User: The target is a BT_2262 family domain-containing protein from Bacteroides, possibly just one domain of it.

Target sequence: MADNTASPLKSGIYTVAEGSKRTAPSVVAFSGYEIVIFQMEPGIFYISDFLGGWYDQRAGYGPDYAMVGKFELNDDNTITPLESYVAGWGDSMDQMTNTLLDPATGTLKWTVAYAGQLSFDIIVKQ

Starting nanobody: QVQLVESGGGLVQAGGSLRLSCAASGSTSSIIKTGWYRQAPGKQRDFLAVISTDGSTNYADSVKGRFTISRDNAKNTAYLQMNSLKVEDTAVYYCAAMTLSEDDKIYWGQGTQVTVSS

Folding the sequences together gives this model.
């Protein structure tokens, strides 16, 4: 029905916005890294890094340490993770919470728990 | 900061077994997972296995059923038990550890050679 240009979440390069941070084990703010989100099917999106560039770009370990995956955009503007994978460790996210696409600003946010003891609050915008 | 030293590599005949060790020193209480990798000449480094501090493990499909990762917390040492070795398992084997206290820094060992002869 709707094409990609009509989607409330546009495909393209997104920037990790101010307000993004690792929250556990301690708070470390980070922003400015770029990730890719693109629509594969109506409501289903690829994402290059659920961790907002934390290992891939901030630490510089490269794309094997990005958390690549897929998510569904729900009718209430939340997202649901469908797949996640970090090739360098052979593992995936523990949990995703606090998800929301804000249609007024075009920002997408989520919280991702990883590796038992890590948590990240990520905000992205075009 | 963490240092990792691999040992236990060597020459082994196909069908044989080896146990590799990854001894950690330094700020070892910050380690949240330890993994094993290998790199054959001219190839990319391959993930093999990981063990987390809670004891959970994951394996690459290529080694499931033949390789077992384990950990002795008292010795700060992770092990890779490799059974039913094949010539294609020939590589330099590396361990790596992810740590919490240095922005989730990853530390690598120097590697140990495993050579499987037919």
């Amino acid at each position: 029905m709707a094409d990609n240009t009509a989607s409330p979440l546009k495909s393209g390069i997104y920037t990790v916005a101010e307000g993004s941070k690792r929250t556990a084990p301690s708070v470390v703010a980070f922003s400015g890294y770029e990730i890719v989100i693109f629509q594969m099917e109506p409501g289903i999106f690829y994402i290059s890094d659920f961790l907002g560039g934390w290992y891939d770009q901030r630490a510089g370990y490269g794309p094997d340490y990005a958390m690549v995956g897929k998510f569904e955009l729900n009718d209430d503007n939340t997202i649901t993770p469908l797949e996640s994978y970090v090739a360098g460790w052979g593992d995936s996210m523990d949990q995703m919470t606090n998800t929301l696409l804000d249609p007024a600003t075009g920002t997408l946010k989520w919280t991702v728990a990883y590796a038992g003891q890590l948590s990240f609050d990520i905000i992205v915008k075009q | 900061q963490v240092q990792l030293v691999e040992s236990g590599g060597g020459l082994v005949q196909a069908g044989g077994s080896l146990r590799l060790s990854c001894a950690a020193s330094g700020s070892t209480s910050s380690i949240i997972k330890t993994g094993w990798y290998r790199q054959a000449p001219g190839k990319q480094r391959d993930f093999l296995a990981v063990i987390s501090t809670d004891g959970s493990t994951n394996y690459a499909d290529s080694v499931k059923g033949r390789f077992t990762i384990s950990r002795d917390n008292a010795k700060n040492t992770a092990y890779l038990q490799m059974n039913s070795l094949k010539v294609e398992d020939t590589a330099v084997y590396y361990c790596a550890a992810m740590t919490l206290s240095e922005d989730d820094k990853i530390y690598w060992g120097q590697g140990t050679q495993v050579t499987v002869s037919s």

What does the site look like?

Model: It combines target aromatics, including W54, Y55, Y61 and W89, with the charged R22, R58 and D91 and a patch formed by P25, Q117 and L118. The nanobody meets it with all three CDR loops and some framework. Numbering is sequential along each chain, with no antibody scheme.

The structures and every shift in binding come from computation, not experiment. Each round tests a change against the parent, the best design so far.

User: What does L100→W do in CDR3?

Model: It is predicted to weaken binding. The binder's leucine lies against target P25, Q117 and L118, while tryptophan keeps only P25. Giving up part of that patch may be the cost, so the starting design remains the parent.

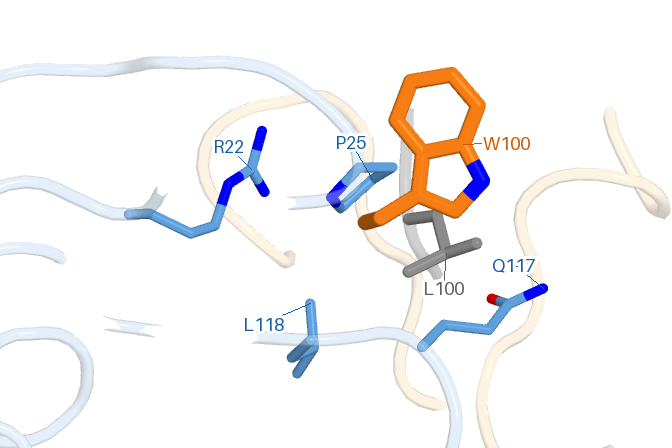
L100→W beside target R22, P25, Q117 and L118, with the old side chain gray, the new one orange and target residues blue. The close-ups each come from a single predicted structure, whose polar contacts are dashed; only those that persist from model to model count as bonds in the text.

User: And the smaller L100→V?

Model: Predicted binding is about the same, and the parent stays. Valine loses target Q117 but holds P25 and L118, while binder I32 picks up Q117. A shorter aliphatic side chain seems adequate here.

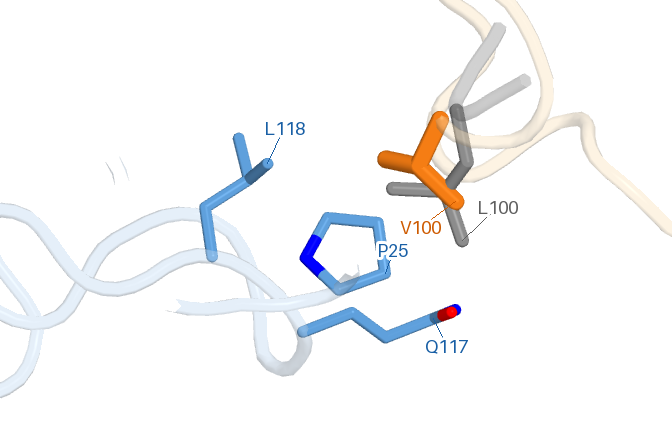
L100→V with target P25, Q117 and L118.

User: What about D104→Y, also in CDR3?

Model: That brings a large predicted loss. The aspartate forms a salt bridge with target R22 and hydrogen bonds to W54 and Y55. With tyrosine, the nanobody cannot be placed reliably, so there are no new contacts to read. A bulky, neutral ring probably cannot replace that polar network.

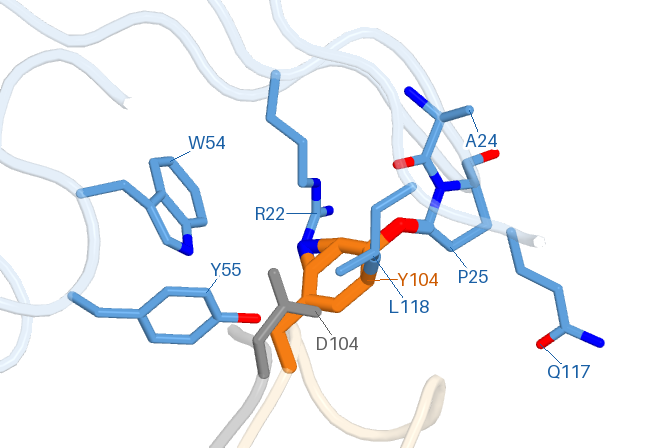
D104→Y among target residues including R22, W54 and Y55.

User: How does D104→N compare?

Model: It too is predicted to weaken binding greatly, and the complex is again uncertain. Asparagine is nearly the same size as aspartate, but drops the charge and swaps a hydrogen-bond acceptor for a donor. This suggests that the carboxylate itself matters.

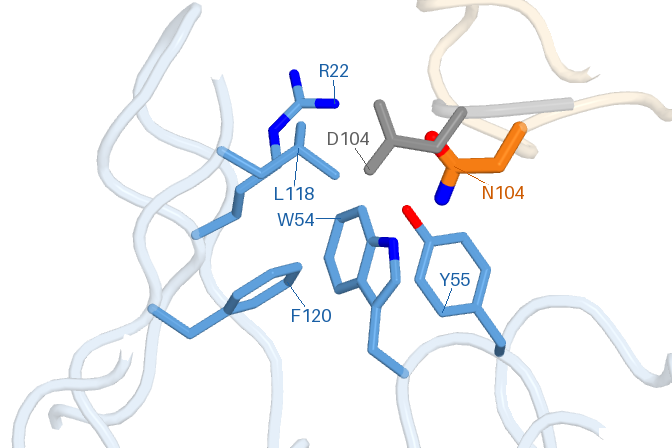
D104→N with target R22, W54, Y55, L118 and F120.

User: Next door, what happens with D103→L?

Model: The result is a predicted loss. Binder D103 pairs with R58 on a target helix, whereas leucine only grazes that arginine and its neighbors. It appears to surrender a salt bridge for little packing in return.

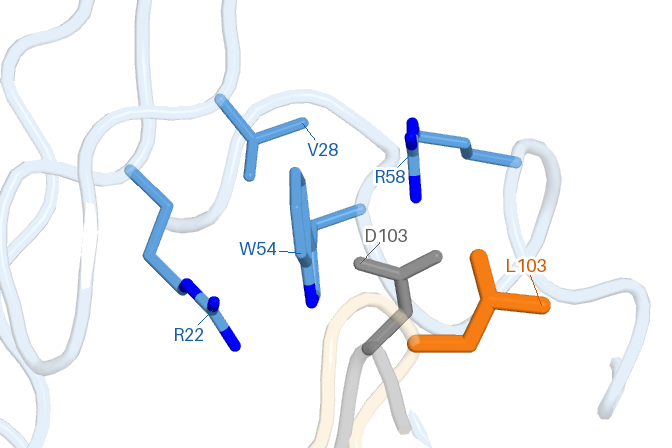
D103→L near target R22, V28, W54 and R58.

User: In CDR1, how does K33→R fare?

Model: Binding is predicted to weaken. The lysine rests on target W89, forms a salt bridge with D91 and hydrogen bonds to Y114. Arginine keeps all of these and also touches A115, so the contacts do not explain the loss.

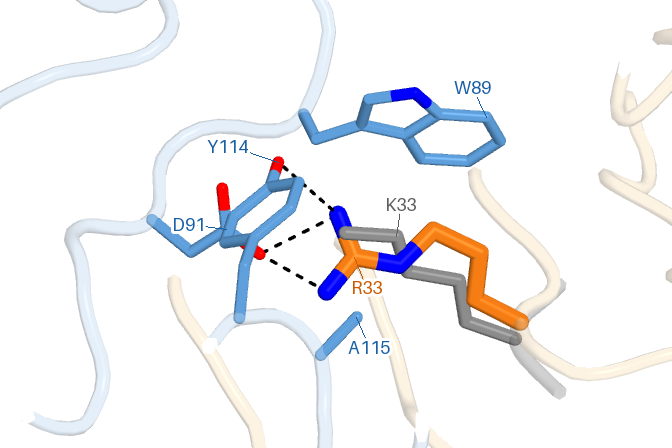
K33→R with target W89, D91, Y114 and A115.

User: Back in CDR3, what about L100→D?

Model: The predicted loss is large, and no dependable bound arrangement emerges. Leucine offers a nonpolar surface to target P25 and L118. A carboxylate there would probably shed water without enough compensation.

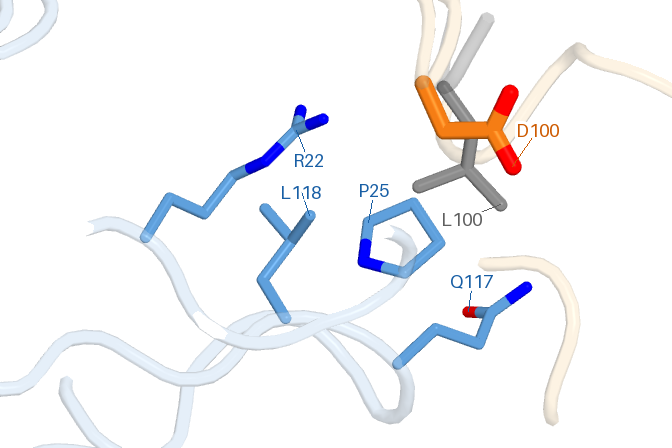
L100→D beside target R22, P25, Q117 and L118.

User: And M98→L in the same loop?

Model: This is predicted to strengthen binding, and the design with L98 becomes the parent. Like methionine, leucine sits against target Y55 and W89. Elsewhere, binder T53 gains a hydrogen bond to target Q117, and binder D104 loses touch with target L118. The less flexible, branched side chain may fit the aromatic rings better, though the new hydrogen bond could also contribute.

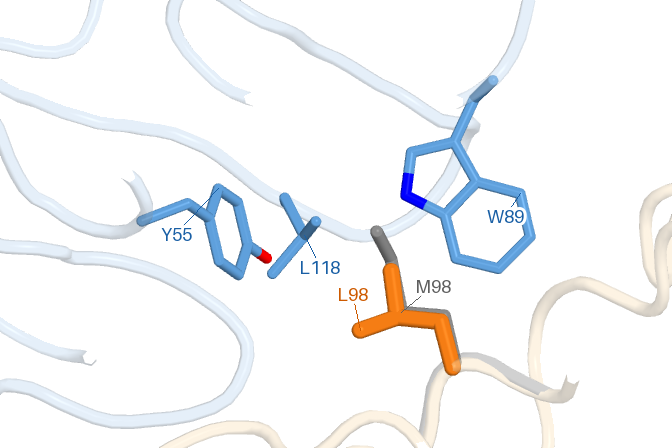
M98→L with target Y55, W89 and L118.

User: On that parent, what does I32→L do in CDR1?

Model: It gives a predicted loss. Isoleucine contacts target L118, and leucine extends to A115 and Q117 as well, but binder L100 loses its own contact with L118. The different branching may disturb neighboring packing, so touching more residues need not help.

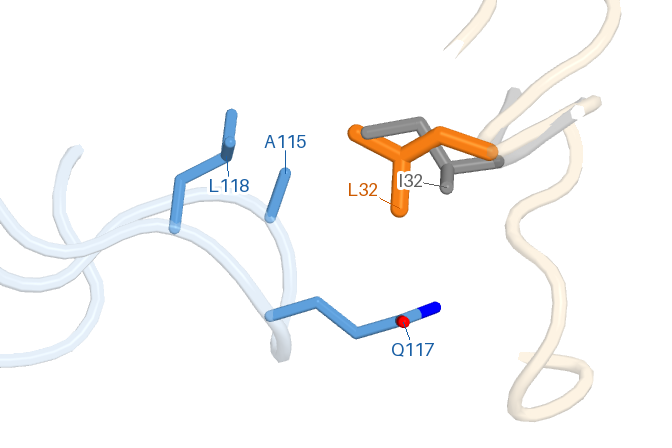
I32→L beside target A115, Q117 and L118.

User: What about E102→P in CDR3?

Model: Proline is predicted to weaken binding. The glutamate only brushes target R22, V28, W54 and R58. Proline brushes the same set except R58, while binder K33 adds packing against target Y114. These small shifts explain little. Proline might constrain the loop unfavorably, or the negative charge might be useful near the target arginines.

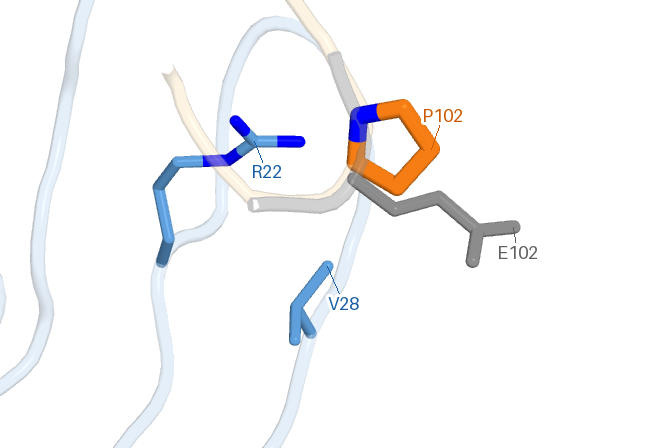
E102→P near target R22 and V28.

User: Further along CDR3, how does I106→W do?

Model: A large loss is predicted. Isoleucine nestles against target Y61, Y65 and W89, with a backbone hydrogen bond to Y61. Tryptophan keeps all but Y65. Binder F47 and N58 gain contacts, but binder K33 loses its hydrogen bond to target Y114, suggesting that the big ring shifts how the nanobody sits.

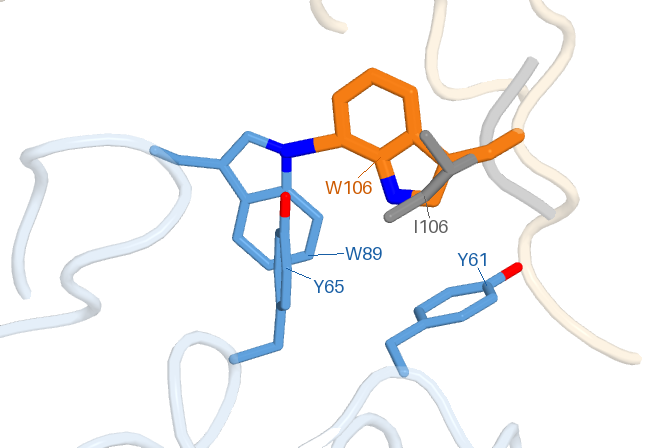
I106→W with target Y61, Y65 and W89.

User: What does L98→R do?

Model: It is predicted to weaken binding sharply, leaving no trustworthy model of the complex. Methionine and leucine both give target Y55 and W89 a nonpolar partner. Arginine is probably too long and too costly to bury there.

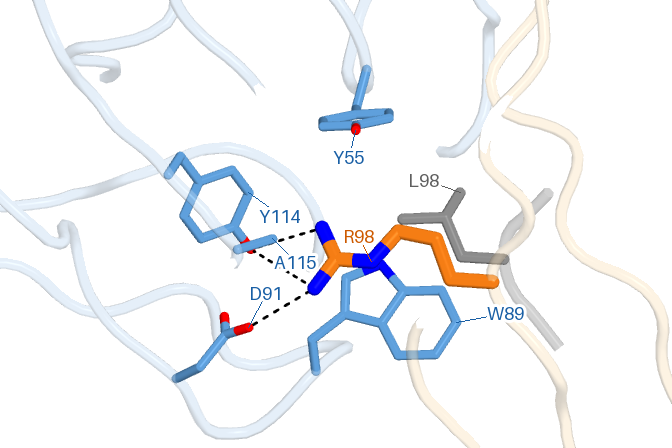
L98→R among target Y55, W89, D91, Y114 and A115.

User: And G35→D in CDR1?

Model: This round brings a large predicted loss. Glycine scarcely meets target W89, while aspartate hydrogen bonds to it, and binder Y37 gains a hydrogen bond to target Y65. However, binder V50 comes away from W89, and binder K33 loses its bond to target Y114. A charged side chain here may disrupt more than its new bond repays.

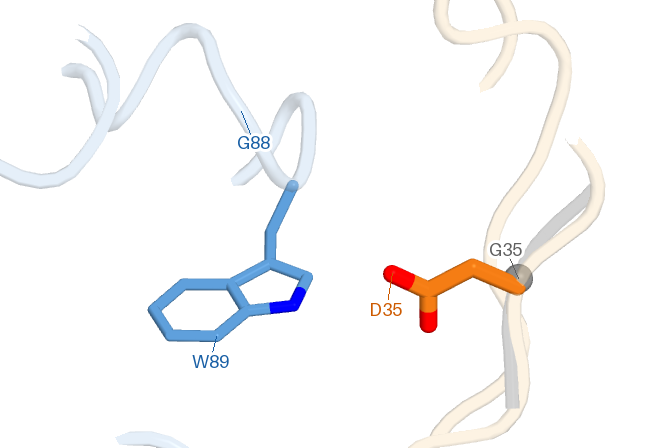
G35→D beside target G88 and W89.

User: What does L100→W do on the parent carrying L98?

Model: Here it gives a large predicted gain and is carried forward. Tryptophan again keeps target P25 and lets go of Q117 and L118. This time, binder N58 gains contact with target D91, and binder E102 gains a backbone hydrogen bond to target R58.

The same change is a predicted loss alongside M98, so its effect depends on binder position 98, and leaving Q117 and L118 cannot alone explain the earlier result. Perhaps L98 lets the loop settle differently around the ring.

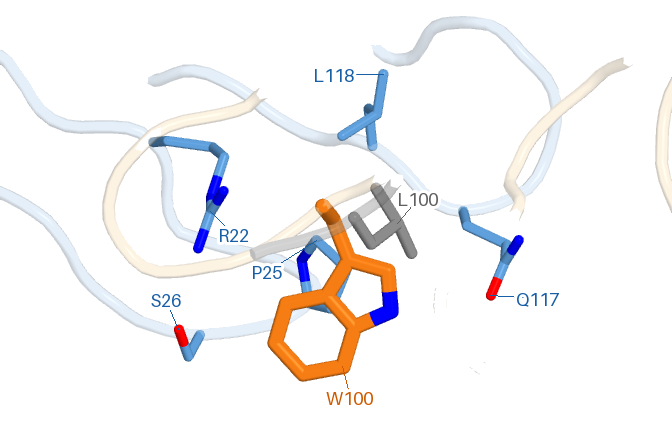
L100→W with target R22, P25, S26, Q117 and L118.

User: How about K33→E in CDR1?

Model: Binding is predicted to weaken greatly, so K33 stays. In this parent, the lysine lies against target W89 and A115 and bonds with D91 and Y114. The glutamate version has no reliable placement, plausibly because reversing the charge turns attraction to D91 into repulsion.

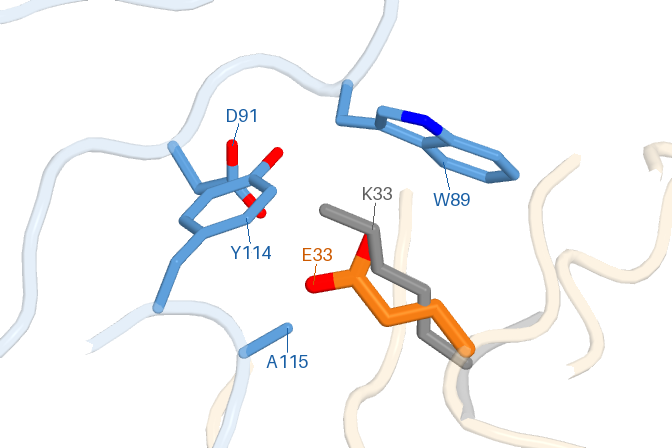
K33→E near target W89, D91, Y114 and A115.

User: Which design comes out best overall?

Model: The one with M98→L + L100→W, which shows a large predicted gain over the start and a confidently modelled interface.

Its sequence: QVQLVESGGGLVQAGGSLRLSCAASGSTSSIIKTGWYRQAPGKQRDFLAVISTDGSTNYADSVKGRFTISRDNAKNTAYLQMNSLKVEDTAVYYCAALTWSEDDKIYWGQGTQVTVSS

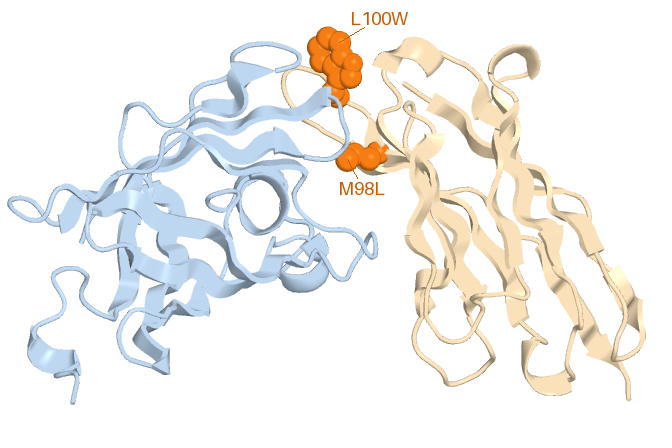
The whole final complex, with the target pale blue, the binder pale orange and the side chains from M98→L + L100→W as orange spheres.

User: So what does this target want from a binder?

Model: The predictions favor nonpolar packing around target W89, flanked by matched charges. Binder Y37, F47, V50, L98 and I106 surround that ring. Among the residues tried, leucine does best at 98, isoleucine at 32 and 106, and glycine at 35.

For the charges, they favor lysine at binder 33 facing target D91 and Y114, aspartate at 103 facing target R58, and especially aspartate at 104 facing target R22, W54 and Y55. Binder position 100 suits a hydrophobic side chain against target P25, with tryptophan preferred alongside L98 but not M98.

They argue against removing or reversing those charges, and against even the conservative arginine at binder 33. Also disfavored are arginine at 98, aspartate at 35 or 100, proline at 102 and the bulk of tryptophan at 106.